Scientist: A phenylalanine sits among the strand residues at the binding site of our target, a bacterial YtkA-like domain-containing protein.

The target: MALKITPKSSLDNMVKGEEVAYKLNLNPELDGNTVDTHTFKIYDDSDTDVTADFGGDSSESEGYITFGVKAHDTGVYALRFWVTCNELLPDGVTPYEFTAVMRVTIK

The starting nanobody: QVQLQESGGGLVQPGGSLRLSCAASGSRFSINIMGWYRQAPGKQREQVATISDGGSTNYADSVKGRFTISRDNAKNTVYLQMNSLKPEDTAVYYCNAIRFASPWLSFESWGQGTQVTVSS

Co-folded model of the target and the binder:
């Protein structure tokens, strides 16, 4: 199974063995909404969840996600953040939600 | 935030046709890729078809020649014409929209899904 559609460019190239922390600003996409929960996952080019080996901690505050990536092995990886907001859709039941996607290349 | 509303699902006999529609609203930006995915009970969600804002399409092998994806960029609406339907096409069909916010960041939204049932 091929990787899901990802951005055209990667974050800074990582070298195998590195661990790097990043900060993602969701506020432009939130457009005044607020984050309730988020899930951070990392997928390889076969769409396999490799978060156990590659994922660092992640946390959210004020629309920013701070997250870590461990360069466990070489390759191209997708970082996916599923975000659920406190605000509800017009049906009054379903929360707003979206997924943010980034790519990292490890050499 | 992009909201996606699917319509056009339903019950149909084998060999029949359905046309799915999905309108996107709430986007301040152009949507770069729209698509259809499906999930049958007990199976993984799979890509059915995608279409870019330039009209470039991609289809799953299992639907090539039977399904046609198209879009109206002015209305931010994607369509899936499904012909020669088979029982194995039975699934919840989900609309998907992708916006490239920058070279290294994209956002993805999903619809709630519409049921397609092909029953003998």
């Amino acid at each position: 199974m091929a990787l899901k559609i990802t951005p055209k460019s990667s974050l800074d190239n990582m070298v195998k063995g590195e661990e790097v922390a990043y900060k993602l600003n969701l506020n432009p996409e939130l457009d005044g909404n607020t984050v309730d929960t988020h899930t951070f996952k990392i997928y390889d080019d076969s769409d396999t969840d490799v978060t156990a080996d590659f994922g660092g901690d992640s946390s959210e505050s004020e629309g920013y996600i701070t997250f870590g990536v461990k360069a466990h092995d070489t390759g191209v990886y997708a970082l996916r953040f599923w975000v659920t907001c406190n605000e509800l859709l017009p049906d009054g039941v379903t929360p707003y939600e979206f997924t943010a996607v980034m790519r990292v290349t490890i050499k | 935030q992009v909201q996606l509303q699917e319509s056009g699902g339903g019950l149909v006999q084998p060999g029949g046709s359905l046309r799915l529609s999905c309108a996107a609203s709430g986007s301040r930006f152009s949507i770069n890729i729209m698509g259809w995915y499906r999930q049958a009970p007990g199976k993984q969600r799979e890509q059915v078809a995608t279409i870019s804002d330039g009209g470039s399409t991609n289809y799953a092998d299992s639907v090539k020649g039977r399904f046609t994806i198209s879009r109206d960029n002015a209305k931010n609406t994607v369509y899936l014409q499904m012909n020669s339907l088979k029982p194995e096409d039975t699934a919840v069909y989900y609309c998907n929209a992708i916006r490239f916010a920058s070279p290294w960041l994209s956002f993805e939204s999903w619809g709630q899904g519409t049921q397609v049932t092909v029953s003998s």

How does the nanobody meet that site?

Colleague: Largely through CDR3, its third binding loop, whose F107 touches that phenylalanine, the target's F98. Numbering is sequential along each chain, and mutations always refer to the binder. All structures and binding effects here are a model's predictions, presumably reasonable but never measured.

Scientist: With the start as the reference, what does S106A+F107E do?

Colleague: It comes out far behind in the prediction, with no reliable pose. S106 made a backbone hydrogen bond to target V101, while F107 lay against target L26, E29, F98 and A100. Glutamate probably suits that greasy patch poorly, especially beside another acid.

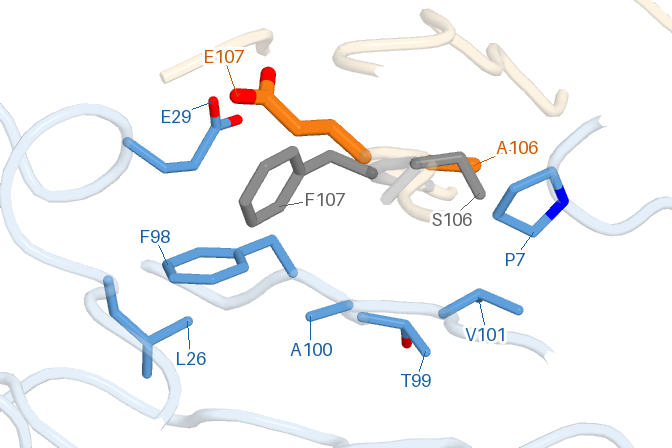
S106A+F107E laid onto the earlier pose near target V101 and F98, with old side chains gray, new ones orange and target residues blue. Each close-up shows one of several predicted models, with close polar atoms joined by dashes; the text counts only contacts that most of the models share.

Scientist: And R28K+F107L?

Colleague: It is computed to be strongly unfavorable, and the placement becomes uncertain. In CDR1, R28 formed a salt bridge with target D31 and hydrogen-bonded to target P28's backbone. Lysine keeps the charge and leucine the greasiness, so shape may matter at either position.

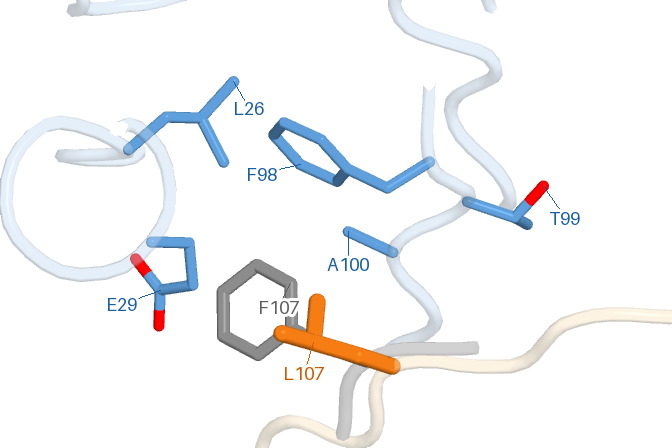
F107L beside target L26, E29 and F98.

Scientist: What about F100Y+P103V?

Colleague: The pair is predicted to be harmless, and the reference stays. Position 100 leaves target I5 and P7, and position 103 loses backbone bonds to target K8 and S9. Binder W104 may compensate, touching target S10 and bonding to target R103's backbone.

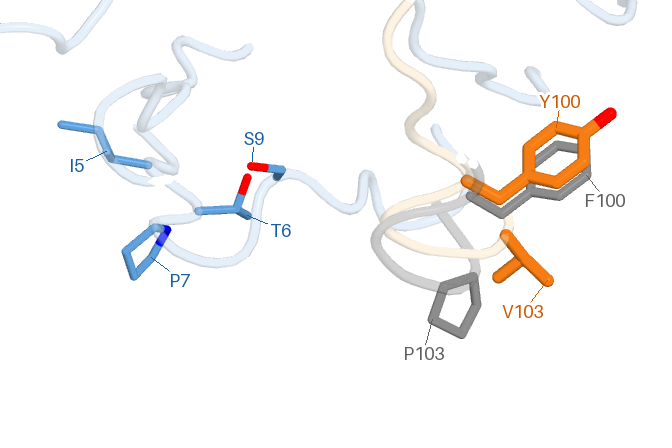
F100Y+P103V near target I5, P7 and S9.

Scientist: How does R28T+F29Y fare?

Colleague: It comes out level in the prediction and is not kept. The salt bridge to target D31 goes, but the new tyrosine takes over the hydrogen bond to target P28. That bridge therefore seems dispensable here.

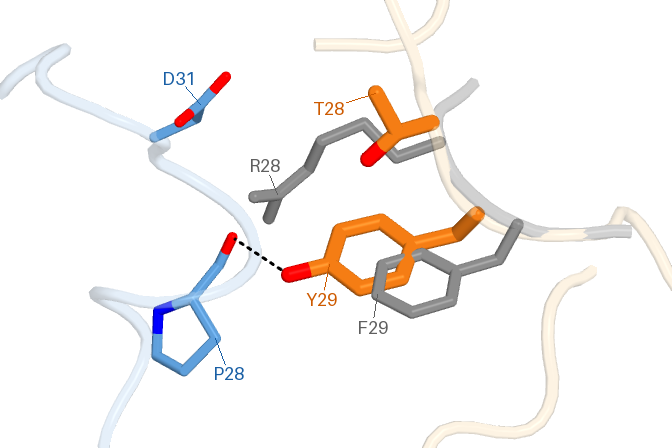
R28T+F29Y near target P28 and D31.

Scientist: Then P103S+L105T?

Colleague: That is predicted to be very harmful, leaving no dependable pose. L105 rested against target L24 and M102, which small, polar threonine would probably cover poorly. Serine also removes proline's restraint on the loop.

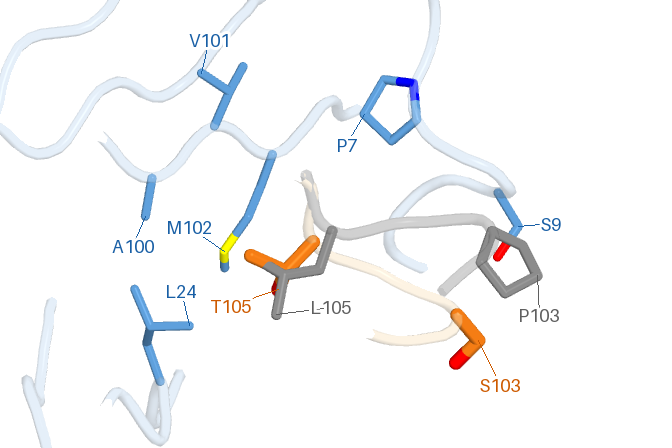
P103S+L105T near target S9, L24 and M102.

Scientist: What if the trial is I98E+P103S?

Colleague: It falls far behind in the prediction, without a settled pose. Binder I98 leaned on target I5, an awkward neighbor for a charge. Still, this trial and the previous one share P103S, so serine could be responsible.

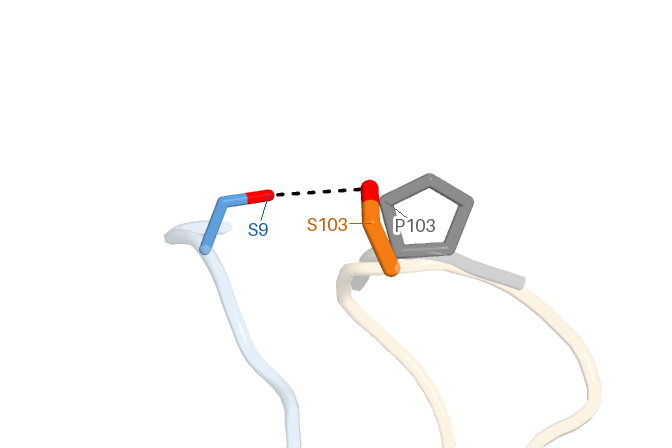
P103S beside target S9.

Scientist: And F100V+S109G?

Colleague: It is computed to be very unfavorable. Valine loses the ring's contacts with target I5 and P7, glycine gives up a faint touch on target F98, and binder P103 releases target K8. Similar losses were tolerated earlier, so the contacts don't explain the size of the drop.

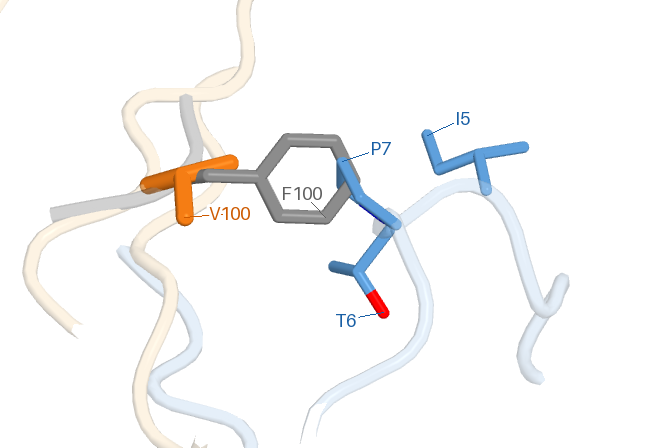
F100V near target I5, T6 and P7.

Scientist: What does R28T+F107L give?

Colleague: The prediction puts it far behind, with no trustworthy pose. R28T was tolerated alongside F29Y, so suspicion falls on losing the ring against target F98, though Y29 is also absent here.

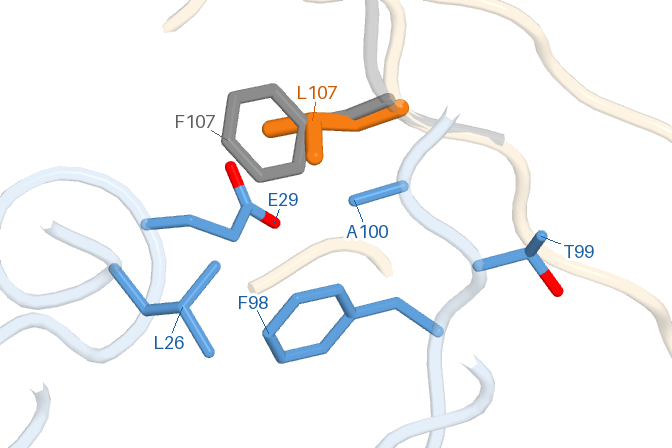
F107L near target F98 and A100.

Scientist: How about S56D+W104I?

Colleague: It comes out ahead in the prediction and becomes the reference. Tryptophan touched only target L11, whereas isoleucine reaches target S9 and S10 too, perhaps fitting that loop more closely. Position 56, in CDR2, makes no lasting contact either way, but its share cannot be separated.

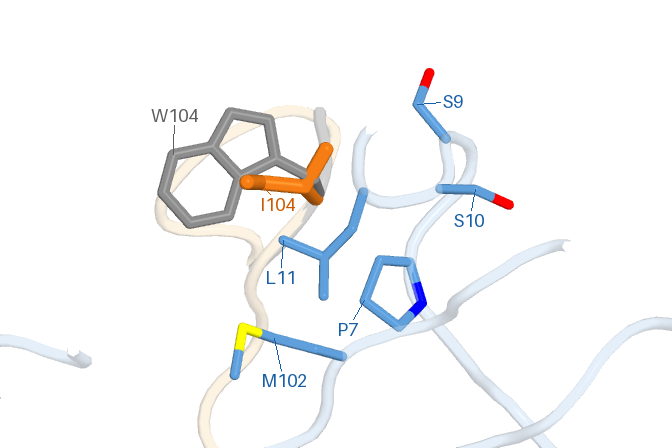
W104I beside target S9, S10 and L11.

Scientist: From there, F100Y+I104Q?

Colleague: It is predicted to be harmful. Glutamine keeps only target L11, tyrosine has no stable partner, and binder S106 loses target P7. Since F100Y was tolerated before, losing isoleucine's compact hydrophobic fit is the likelier cause.

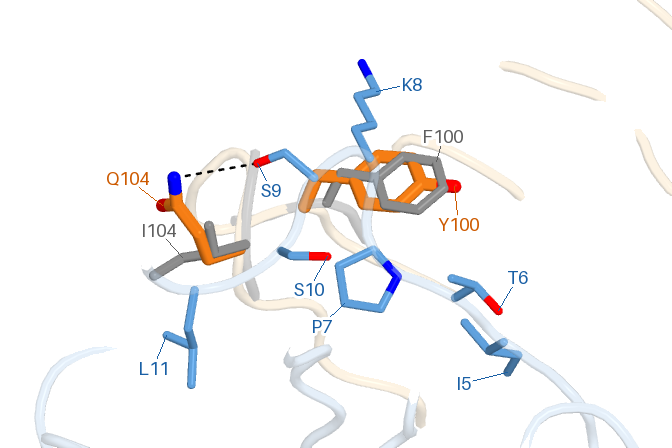
F100Y+I104Q near target P7, S9, S10 and L11.

Scientist: What happens with L105I+F107V?

Colleague: It is computed to be strongly unfavorable, with no clear placement. Both residues stay hydrophobic but now branch next to the backbone, and may not reach target L24 and F98 as the originals did.

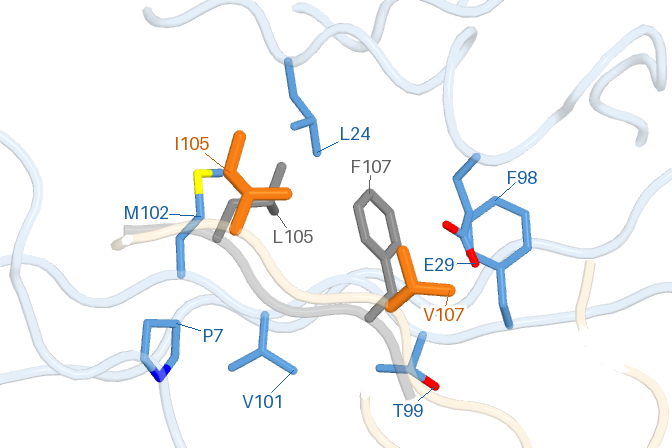
L105I+F107V laid onto the earlier pose near target L24, F98 and M102.

Scientist: And L105F+F107L?

Colleague: That lands far behind in the prediction. Phenylalanine still meets target L24 and M102, but leucine misses target L26, and binder F100 and S106 both lose target P7. Swapping the side chains apparently unsettles neighboring packing.

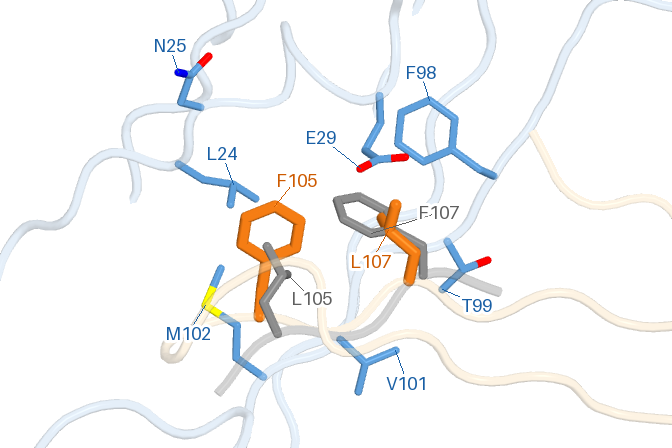
L105F+F107L near target L24, F98 and M102.

Scientist: What about T50F+L105Y?

Colleague: It is predicted to be very harmful, and no convincing pose emerges. T50, in CDR2, only grazed target I5. A ring there could crowd the interface, as could tyrosine against target L24 and M102.

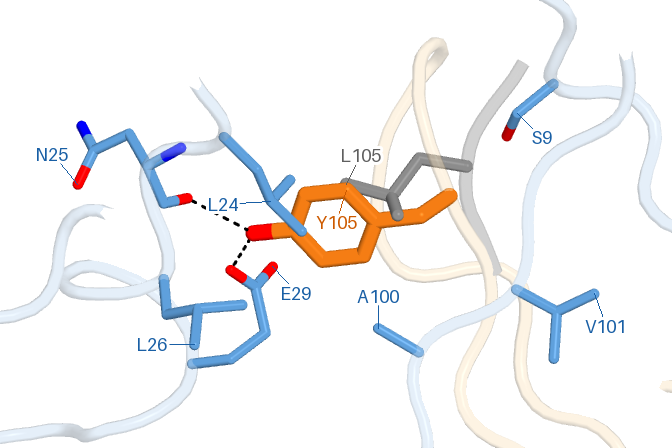
L105Y near target L24, L26 and A100.

Scientist: How does F100R+P103I do?

Colleague: It comes out behind in the prediction. The pose shifts, arginine finds no stable partner, and position 103 trades its bonds to target K8 and S9 for a glancing contact with target R103. Binder I98 and I104 also lose packing, which new hydrogen bonds elsewhere seemingly cannot offset.

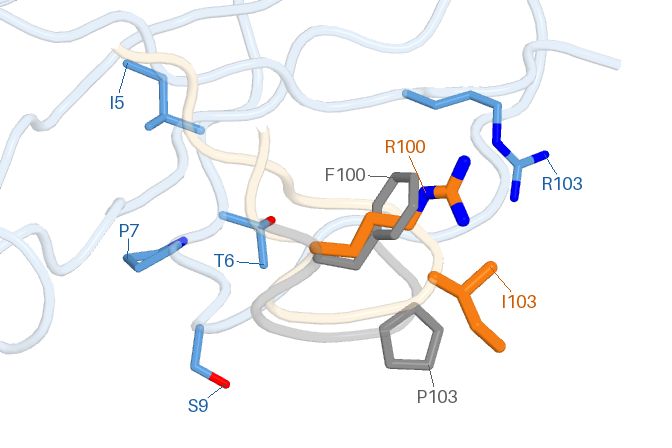
F100R+P103I near target I5, P7 and R103.

Scientist: And P103E+S106E?

Colleague: It is computed to be very unfavorable. The backbone bonds survive and E103 adds a hydrogen bond to target S9, though binder F100 loses target P7 and binder Q1 loses target F98. Those changes hardly explain it; holding charges against the target may be costly.

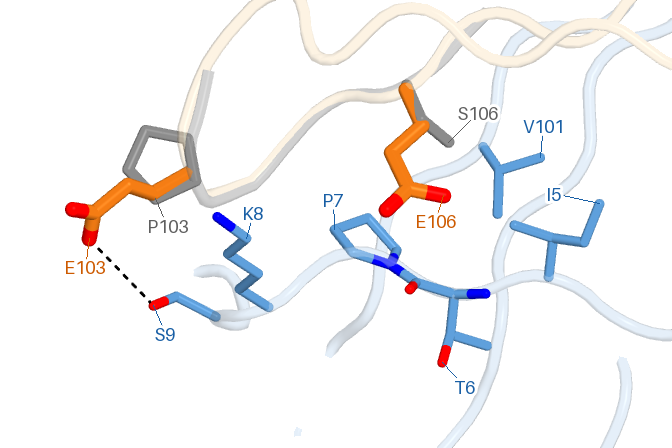
P103E+S106E near target P7, S9 and V101.

Scientist: What of F107Y+E108P?

Colleague: The prediction leaves it far behind, without a credible pose. E108 made a salt bridge with target R80 and a backbone bond with target T99. Proline has neither the charge nor a backbone NH, so tyrosine's own effect remains unclear.

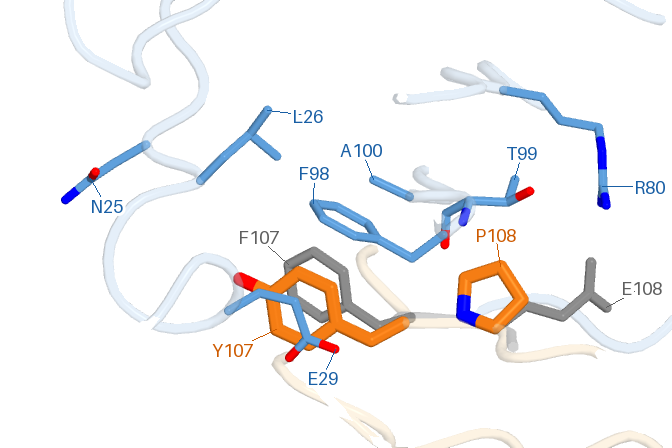
F107Y+E108P laid onto the earlier pose near target R80, F98 and T99.

Scientist: Then F100Y+S106N?

Colleague: It is predicted to be harmless, leaving the reference unchanged. Tyrosine moves from target I5 and P7 to K8, while asparagine preserves serine's contacts with target P7 and V101. Position 106 seems to accept a modest, neutral replacement.

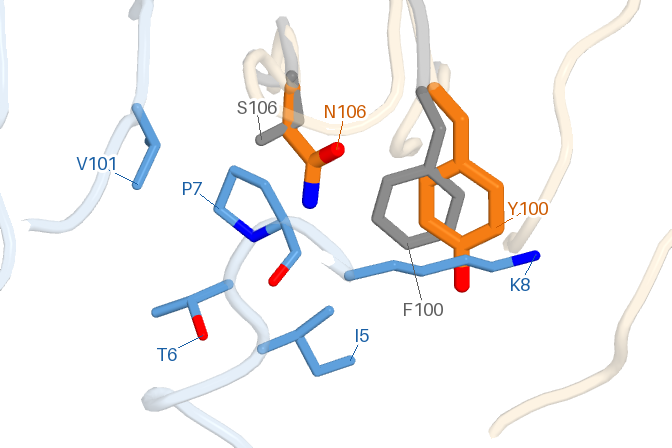
F100Y+S106N near target P7, K8 and V101.

Scientist: How does N96Y+I98G fare?

Colleague: It is computed to be favorable and becomes the reference. Where asparagine had no lasting contact, tyrosine lies against target K4 and hydrogen-bonds to target I5's backbone. Glycine gives up most of isoleucine's contact with I5, possibly making room for the ring. Binder Q1 and V2 also gain hydrogen bonds, to target N33 and Y96 respectively.

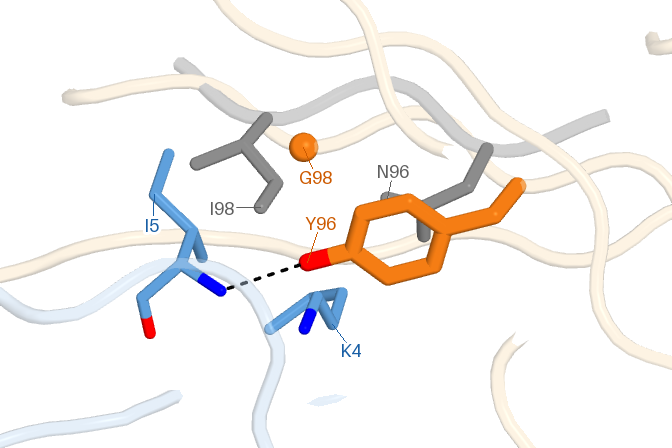
N96Y+I98G beside target K4 and I5.

Scientist: And R28K+G98A?

Colleague: It is predicted to be very harmful, with no reliable pose. Lysine may not reproduce arginine's hold on target P28 and D31, or alanine's methyl may crowd the new tyrosine near target I5. The pair cannot tell us which.

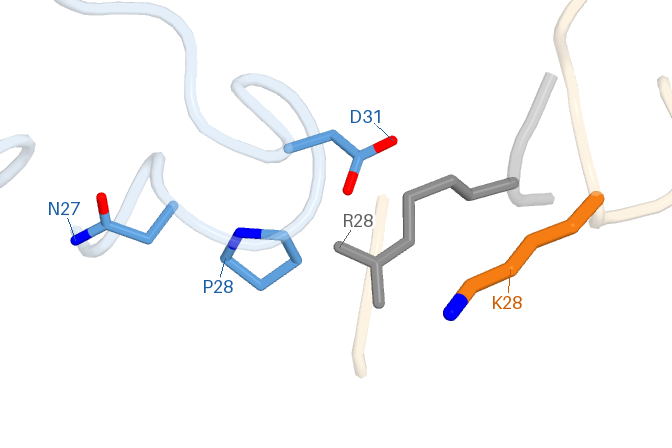
R28K laid onto the earlier pose near target P28 and D31.

Scientist: Which design is best overall?

Colleague: The one carrying S56D+W104I and N96Y+I98G. It comes out far ahead of the start in the prediction, with a confidently modelled interface.

Its sequence: QVQLQESGGGLVQPGGSLRLSCAASGSRFSINIMGWYRQAPGKQREQVATISDGGDTNYADSVKGRFTISRDNAKNTVYLQMNSLKPEDTAVYYCYAGRFASPILSFESWGQGTQVTVSS

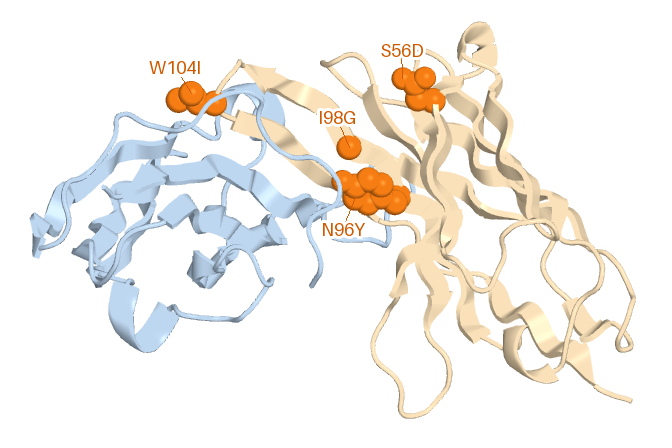
The final complex, with the target pale blue, the binder pale orange and the changed side chains as orange spheres.

Scientist: So what does this target want from a binder?

Colleague: The predictions favor a CDR3 that pairs its backbone with target T99 and V101 and places well-fitted hydrophobic side chains alongside. That means leucine at binder 105 against target L24 and M102, and phenylalanine at 107 against target F98 and A100. Every trial replacing either falls far behind, although each includes a second mutation.

They also favor isoleucine at 104 by target S9, and tyrosine at 96 with glycine at 98 by target K4 and I5. Around these, the best design keeps binder E108, R99 and R28 paired with target R80, E29 and D31 respectively. Binder position 100 can take tyrosine, and 106 asparagine. The predictions argue against added acids along CDR3, proline at 108, and assuming that any hydrophobic side chain can stand in for another.